Scientist: The target is the ferric uptake regulation protein of Gammaproteobacteria.

Target sequence: MSYSTRQREAILNTLRRADRPLTAQEIRAGANHDSAGIGLATVYRALKTFMARNEVLQVEIPGNPPCYEPADRGHHHHAVCEQCRQVFDLPGCVQGLDALVPHNFRVQRHDITLYGVCAGCDAAAAG

Starting nanobody, numbered sequentially: DVQLQASGGGSVQAGGSLRLSCVASQNLDPNWAVGWYRQVPGSQRERVALIAIGRINYAGSVEGRFTISRDNAKNSIYLQMNNLKPEDSAVYYCRAALYRPYWGQGTQVTVSS

Colleague: Every structure and outcome here comes from prediction, not experiment.

Scientist: Hypothetically, would Leu50 to Tyr, in the binder's CDR2, make binding worse or better?

Colleague: Better, by prediction, so we keep it. Leucine rests against the target's Asp72. Tyrosine does too, and its hydroxyl adds a hydrogen bond to the backbone of target Asn54, which may explain the gain. The backbone of binder Tyr58 also bonds to target Arg53.

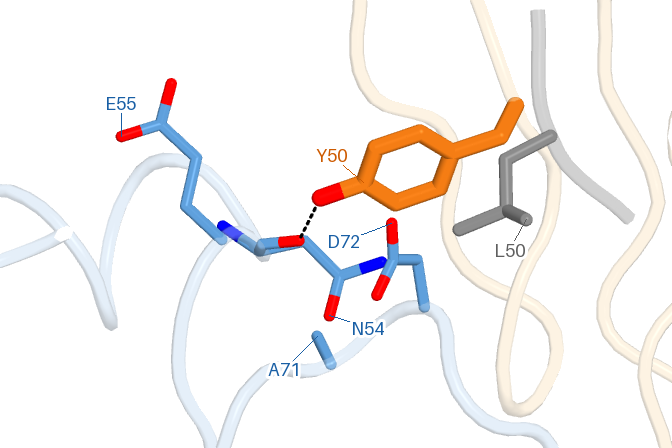
Leu50 to Tyr beside target Asn54 and Asp72, with the old side chain gray, the new one orange and target residues blue. Throughout, dashed lines are the polar contacts of just the one model drawn; the text goes by what most predictions agree on, which may be fewer bonds.

Scientist: Does Tyr99 to Arg, in CDR3, reduce the predicted affinity?

Colleague: Yes, sharply. Tyrosine lies against the target's Arg73, His76, Asp89 and Pro91 and hydrogen-bonds to Asp89. With arginine, no reliable complex emerges. It probably cannot replace the ring, and it would bring positive charge near Arg73.

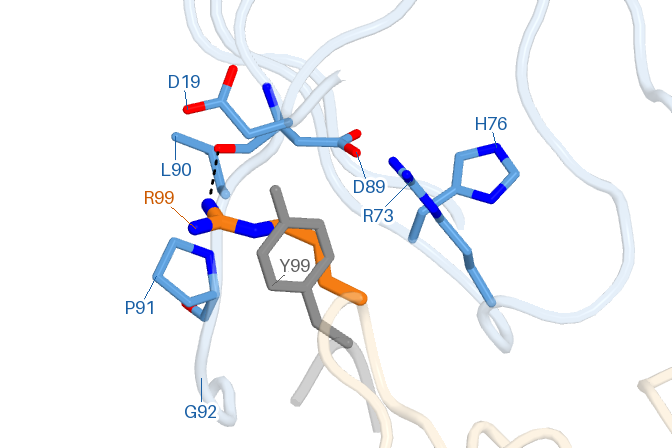
Tyr99 to Arg among target Arg73, His76, Asp89 and Pro91.

Scientist: After Asn57 to Gln, in CDR2, does the binder bind more or less avidly?

Colleague: Far less avidly, the predictions suggest. Asparagine hydrogen-bonds to the backbone of target Arg53, while the glutamine variant finds no convincing placement. The extra carbon might misplace the amide, though that hardly explains so large a loss.

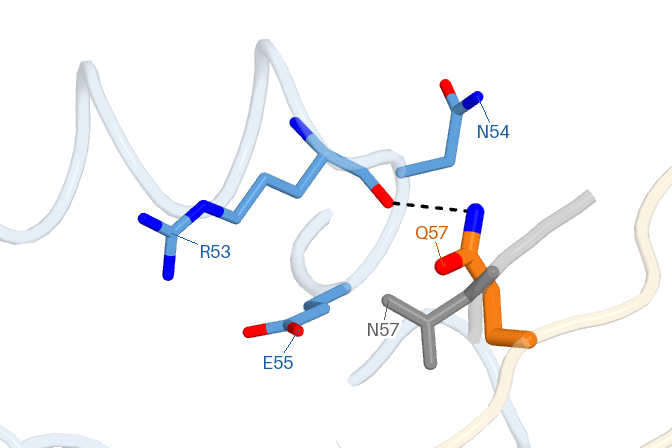
Asn57 to Gln near target Arg53, Asn54 and Glu55.

Scientist: What does Ala97 to Ile, in CDR3, do to the strength of the complex?

Colleague: It is predicted to weaken it greatly. Alanine just grazes the target's Asp72, Arg73 and Gly74, and with isoleucine the binding position becomes uncertain. I infer there is little room beside that loop for a branched side chain.

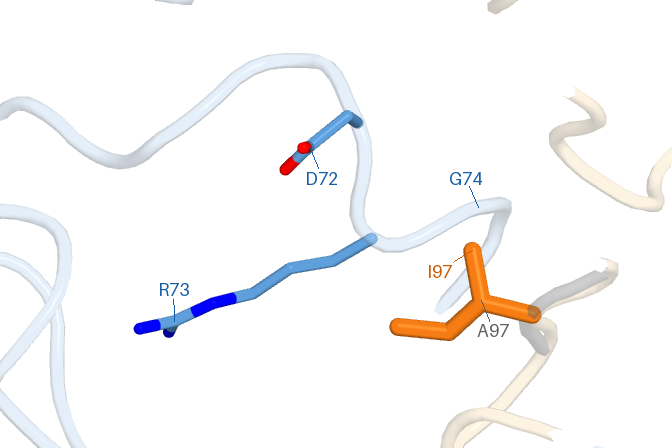
Ala97 to Ile, overlaid on the earlier pose, beside target Asp72, Arg73 and Gly74.

Scientist: Assuming a candidate with Leu98 to Arg were built, would it beat the best design so far?

Colleague: Probably not; it is predicted to fall short. This CDR3 leucine sits against target His75, whereas arginine only brushes Arg73, His75 and Cys93. New CDR2 contacts with target Leu57 and Ala71 apparently don't make up for losing that snug fit.

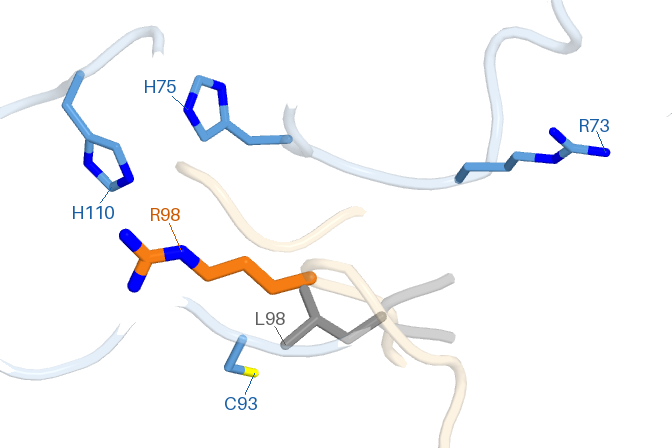
Leu98 to Arg near target Arg73, His75 and Cys93.

Scientist: Would Asn57 to Phe make this binder worse or better?

Colleague: Better in the predictions, and it is carried forward. The hydrogen bond to the backbone of target Arg53 goes, and the ring settles against target Glu55 instead. A flat face covering that side chain's carbons may be worth more than the bond. Binder Arg47 also comes to rest on target Arg16.

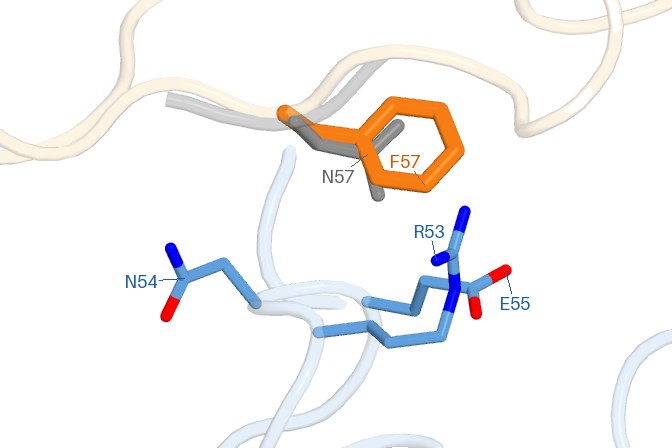
Asn57 to Phe beside target Arg53, Asn54 and Glu55.

Scientist: Does Tyr99 to Thr lower the binder's affinity?

Colleague: Yes, the predicted drop is large. Threonine keeps the backbone pairing with target Arg73, but loses the packing against Arg73, His76, Asp89 and Pro91, along with hydrogen bonds to Asp89 and the Asp19 backbone. A hydroxyl seems of little use without the ring's reach and surface.

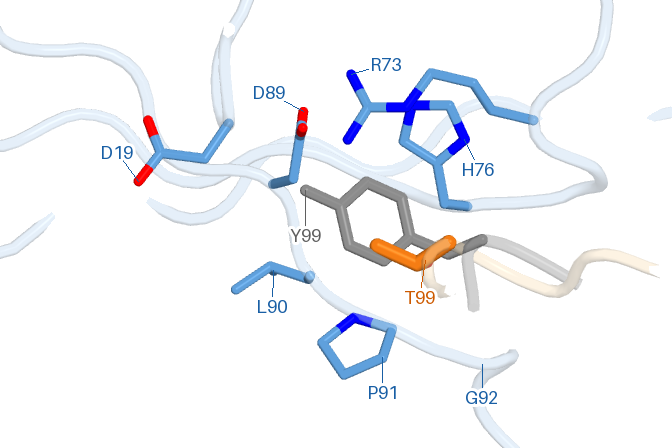
Tyr99 to Thr among target Asp19, Arg73, His76, Asp89 and Pro91.

Scientist: With Phe57 to Ser, is binding more or less avid?

Colleague: Less avid, as modelled. Serine restores the hydrogen bond to the backbone of target Arg53 but gives up the contact with Glu55, and binder Arg47 leaves target Arg16. Again, the ring looks more valuable than that bond.

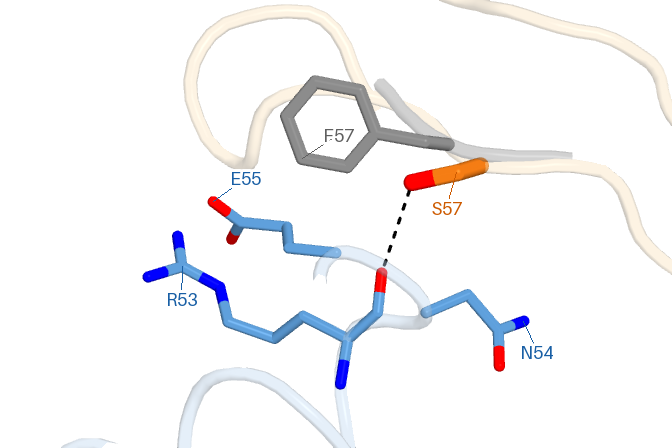
Phe57 to Ser beside target Arg53, Asn54 and Glu55.

Scientist: How does Ile53 to Asn, in CDR2, affect the strength of the complex?

Colleague: It strengthens it, by prediction, so this becomes the best design so far. Isoleucine leans on target His75. Asparagine instead touches target Leu57 and hydrogen-bonds to target Asn54 and the Ala71 backbone. An amide can both donate and accept hydrogen bonds, which probably suits these polar neighbors, though binder Tyr99 loses its bond to target Asp19.

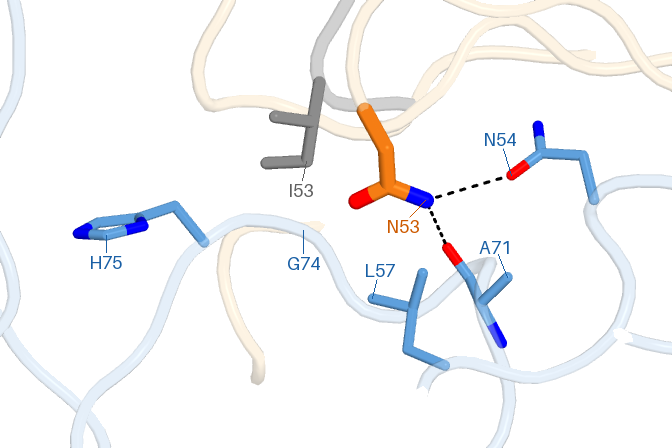
Ile53 to Asn among target Asn54, Leu57, Ala71 and His75.

Scientist: If Tyr58 to Asn were built, would it beat the best design so far?

Colleague: Probably not; they are predicted to be about even, so tyrosine stays. This CDR2 residue bonds to target Arg53 through its own backbone, which asparagine does equally well.

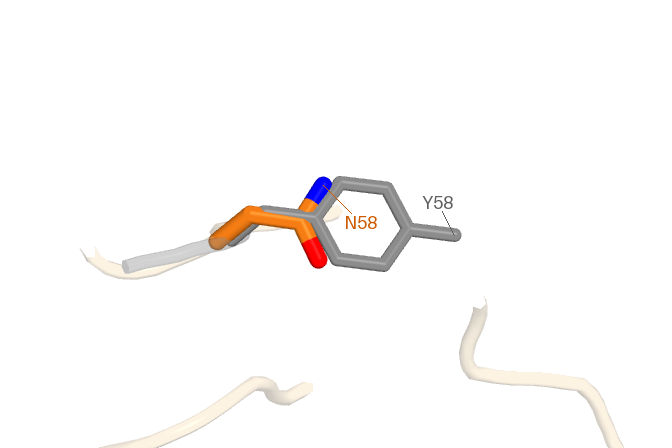
Tyr58 to Asn, with no target residue close enough to draw.

Scientist: Hypothetically, is the binder worse or better with Arg95 to Ile, in CDR3?

Colleague: Much worse, according to the predictions. Arginine forms a salt bridge with target Asp72 and hydrogen-bonds to its backbone. An isoleucine side chain can do neither, and the candidate has no dependable docking position. That charge pair probably anchors the interface.

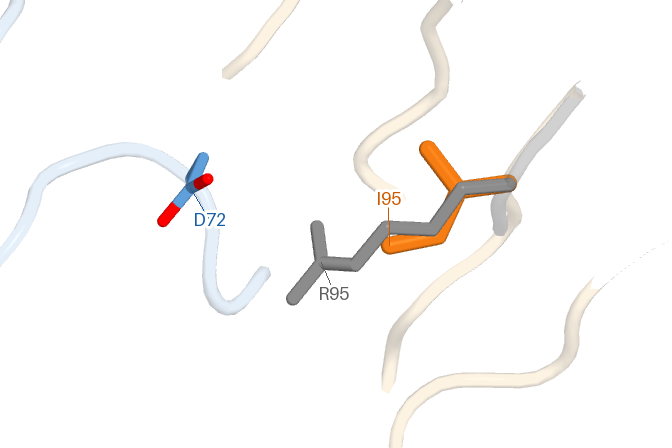
Arg95 to Ile, overlaid on the earlier pose, beside target Asp72.

Scientist: Does Ala33 to Ser, in CDR1, reduce affinity?

Colleague: No, predicted affinity stays about the same, and we keep alanine. Serine still nestles against target Asp72 and adds a hydrogen bond to its backbone, while binder Ala97 loses contact with target Arg73. Those changes may cancel out.

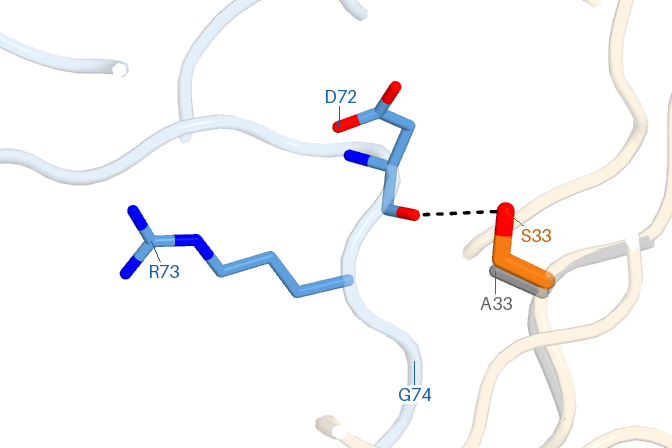
Ala33 to Ser beside target Asp72, Arg73 and Gly74.

Scientist: After Ala52 to Gly in the binder's CDR2, does it hold on more or less avidly?

Colleague: Much less avidly, it seems from the modelling. Its backbone still bonds to target Asn54, but neighboring binder Asn53 no longer does. Glycine may loosen the loop, although the contacts explain only part of such a drop.

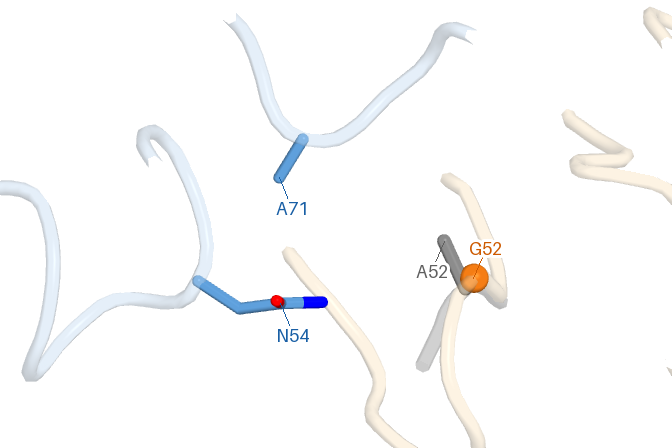
Binder Ala52 to Gly near target Asn54 and Ala71.

Scientist: What does Ala33 to Val do to the complex?

Colleague: It is expected to weaken it. Valine still touches target Asp72, but binder Asn31 loses its backbone pairing with target His75, and binder Asn53 its bond to target Asn54. Binder Arg47 switches its salt bridge from target Glu55 to Asp72. Since serine is tolerated, the added bulk may be shifting the fit.

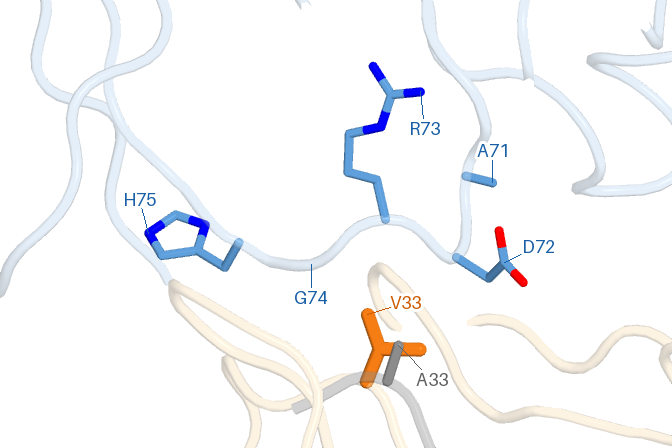
Ala33 to Val beside the target loop from Ala71 to His75.

Scientist: Would a candidate with Asn31 to Pro, in CDR1, outdo the best design so far?

Colleague: Probably not; the prediction puts it far behind. Both residues lie against target His75 and pair with its backbone, so the contacts don't explain this. Proline's rigid ring might strain the loop.

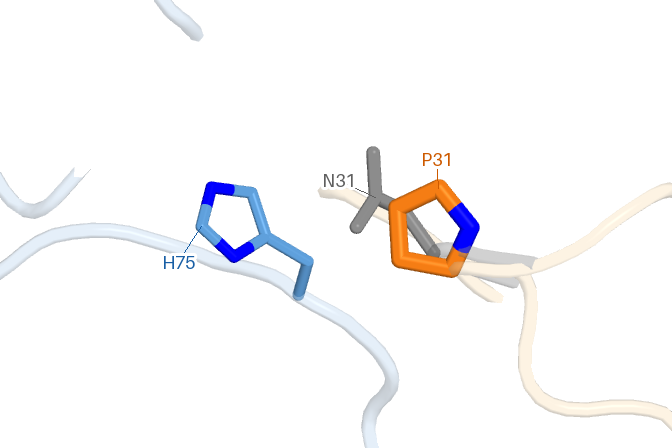
Asn31 to Pro beside target His75.

Scientist: Would Tyr58 to Leu make binding worse or better?

Colleague: Neither, by prediction, so it isn't adopted. The backbone bond to target Arg53 persists. With aromatic, polar and aliphatic residues all comparable, this side chain seems to matter little.

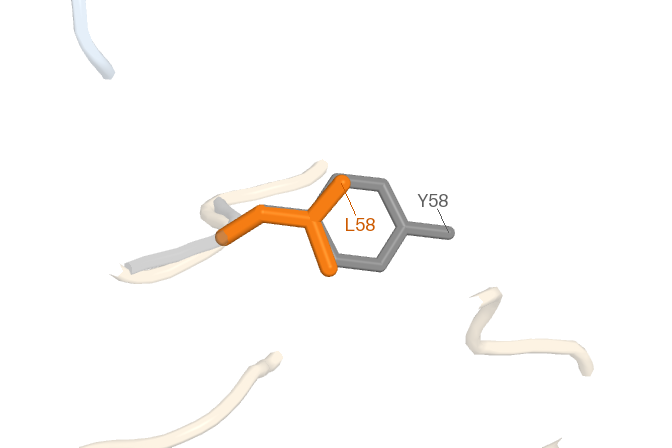
Tyr58 to Leu, with no target residue near enough to show.

Scientist: Does reverting Tyr50 to Leu reduce the binder's affinity?

Colleague: Yes, predicted affinity falls steeply. Leucine contacts target Ala71 and Asp72 but cannot bond to the backbone of target Asn54. Binder Asn53 also loses its bond to Asn54, and binder Arg47 trades target Glu55 for Asp72. Tyrosine may therefore organize the surrounding network.

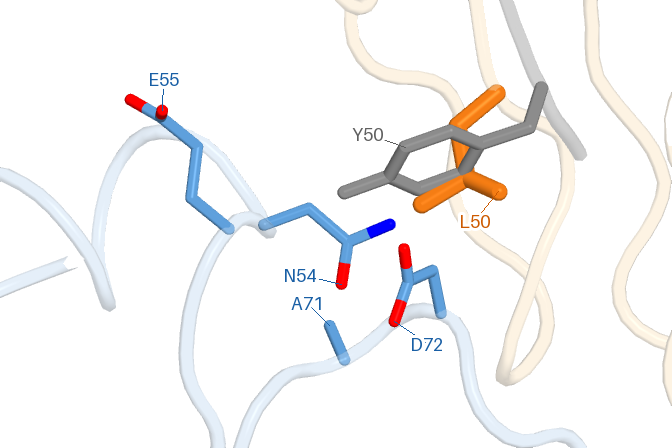
Tyr50 to Leu among target Asn54, Glu55, Ala71 and Asp72.

Scientist: After Phe57 to Ile, is binding more or less avid?

Colleague: Far less avid, going by the predictions. Phenylalanine lies on target Glu55, whereas isoleucine leaves the binder without a credible placement. Hydrophobicity alone appears insufficient, and the flat shape may be what counts.

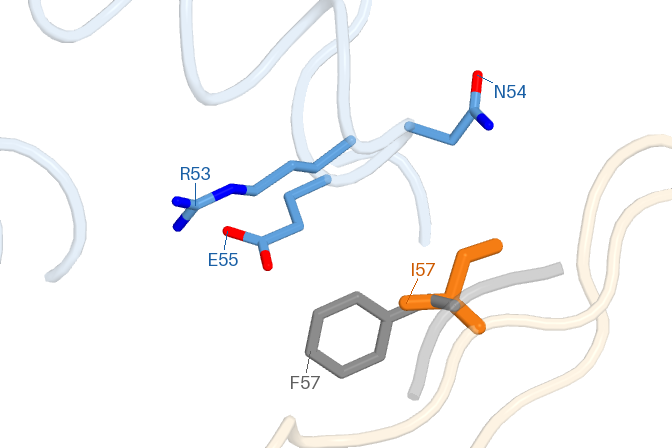
Phe57 to Ile near target Arg53, Asn54 and Glu55.

Scientist: What does Asn31 to Leu do to the strength of the complex?

Colleague: Nothing notable is predicted, so asparagine remains. Leucine preserves the packing and backbone pairing with target His75. The amide looks dispensable, which suggests proline's cost comes from constraining the backbone.

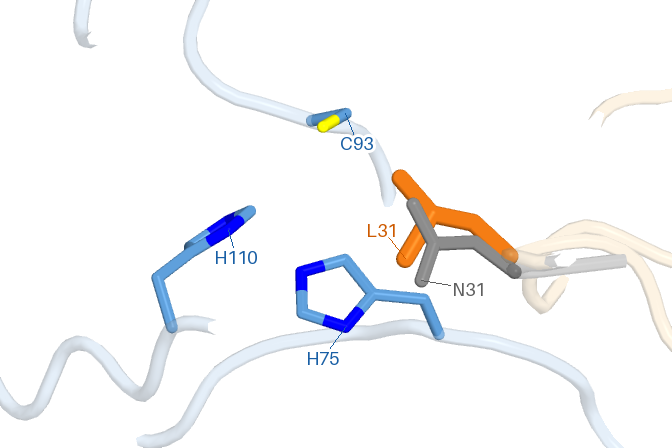
Asn31 to Leu near target His75, Cys93 and His110.

Scientist: Which design is best overall?

Colleague: The one carrying the mutations Leu50 to Tyr, Ile53 to Asn and Asn57 to Phe. It is predicted to bind far better than the starting nanobody, with moderate confidence in its interface.

Final sequence: DVQLQASGGGSVQAGGSLRLSCVASQNLDPNWAVGWYRQVPGSQRERVAYIANGRIFYAGSVEGRFTISRDNAKNSIYLQMNNLKPEDSAVYYCRAALYRPYWGQGTQVTVSS

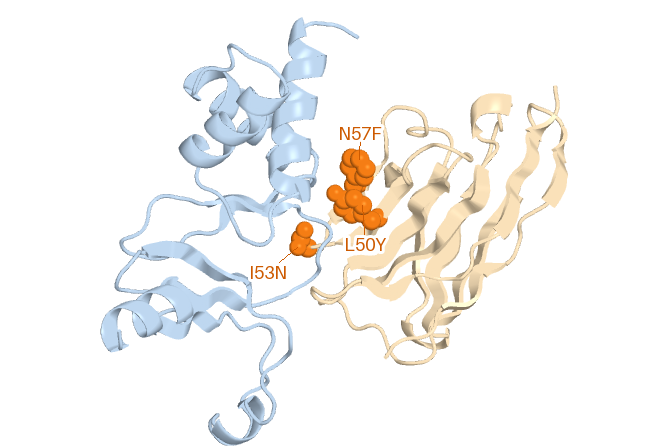
The final complex, with the target pale blue, the binder pale orange and the changed side chains as orange spheres.

Scientist: What does this target want from a binder?

Colleague: The predictions favor a grip on its loop from Ala71 to His76. Binder Arg95 supplies a positive charge for target Asp72, with binder Tyr37 hydrogen-bonding alongside. Binder Tyr99 provides a hydroxyl-bearing ring among target Arg73, His76, Asp89 and Pro91, and binder Leu98 a nonpolar surface for target His75.

Around target Asn54 and Glu55, they favor the binder having tyrosine at 50 and asparagine at 53 for hydrogen bonding, and a flat aromatic ring at 57. Binder positions 33, 52 and 97 do well with alanine, and 33 also accepts serine. Positions 31 and 58 appear to work mainly through their backbones and allow more variety.

The predictions argue against branched bulk at 33 or 97, glycine at 52, proline at 31, arginine at 98, glutamine or isoleucine at 57, and giving up Tyr50, Arg95 or Tyr99.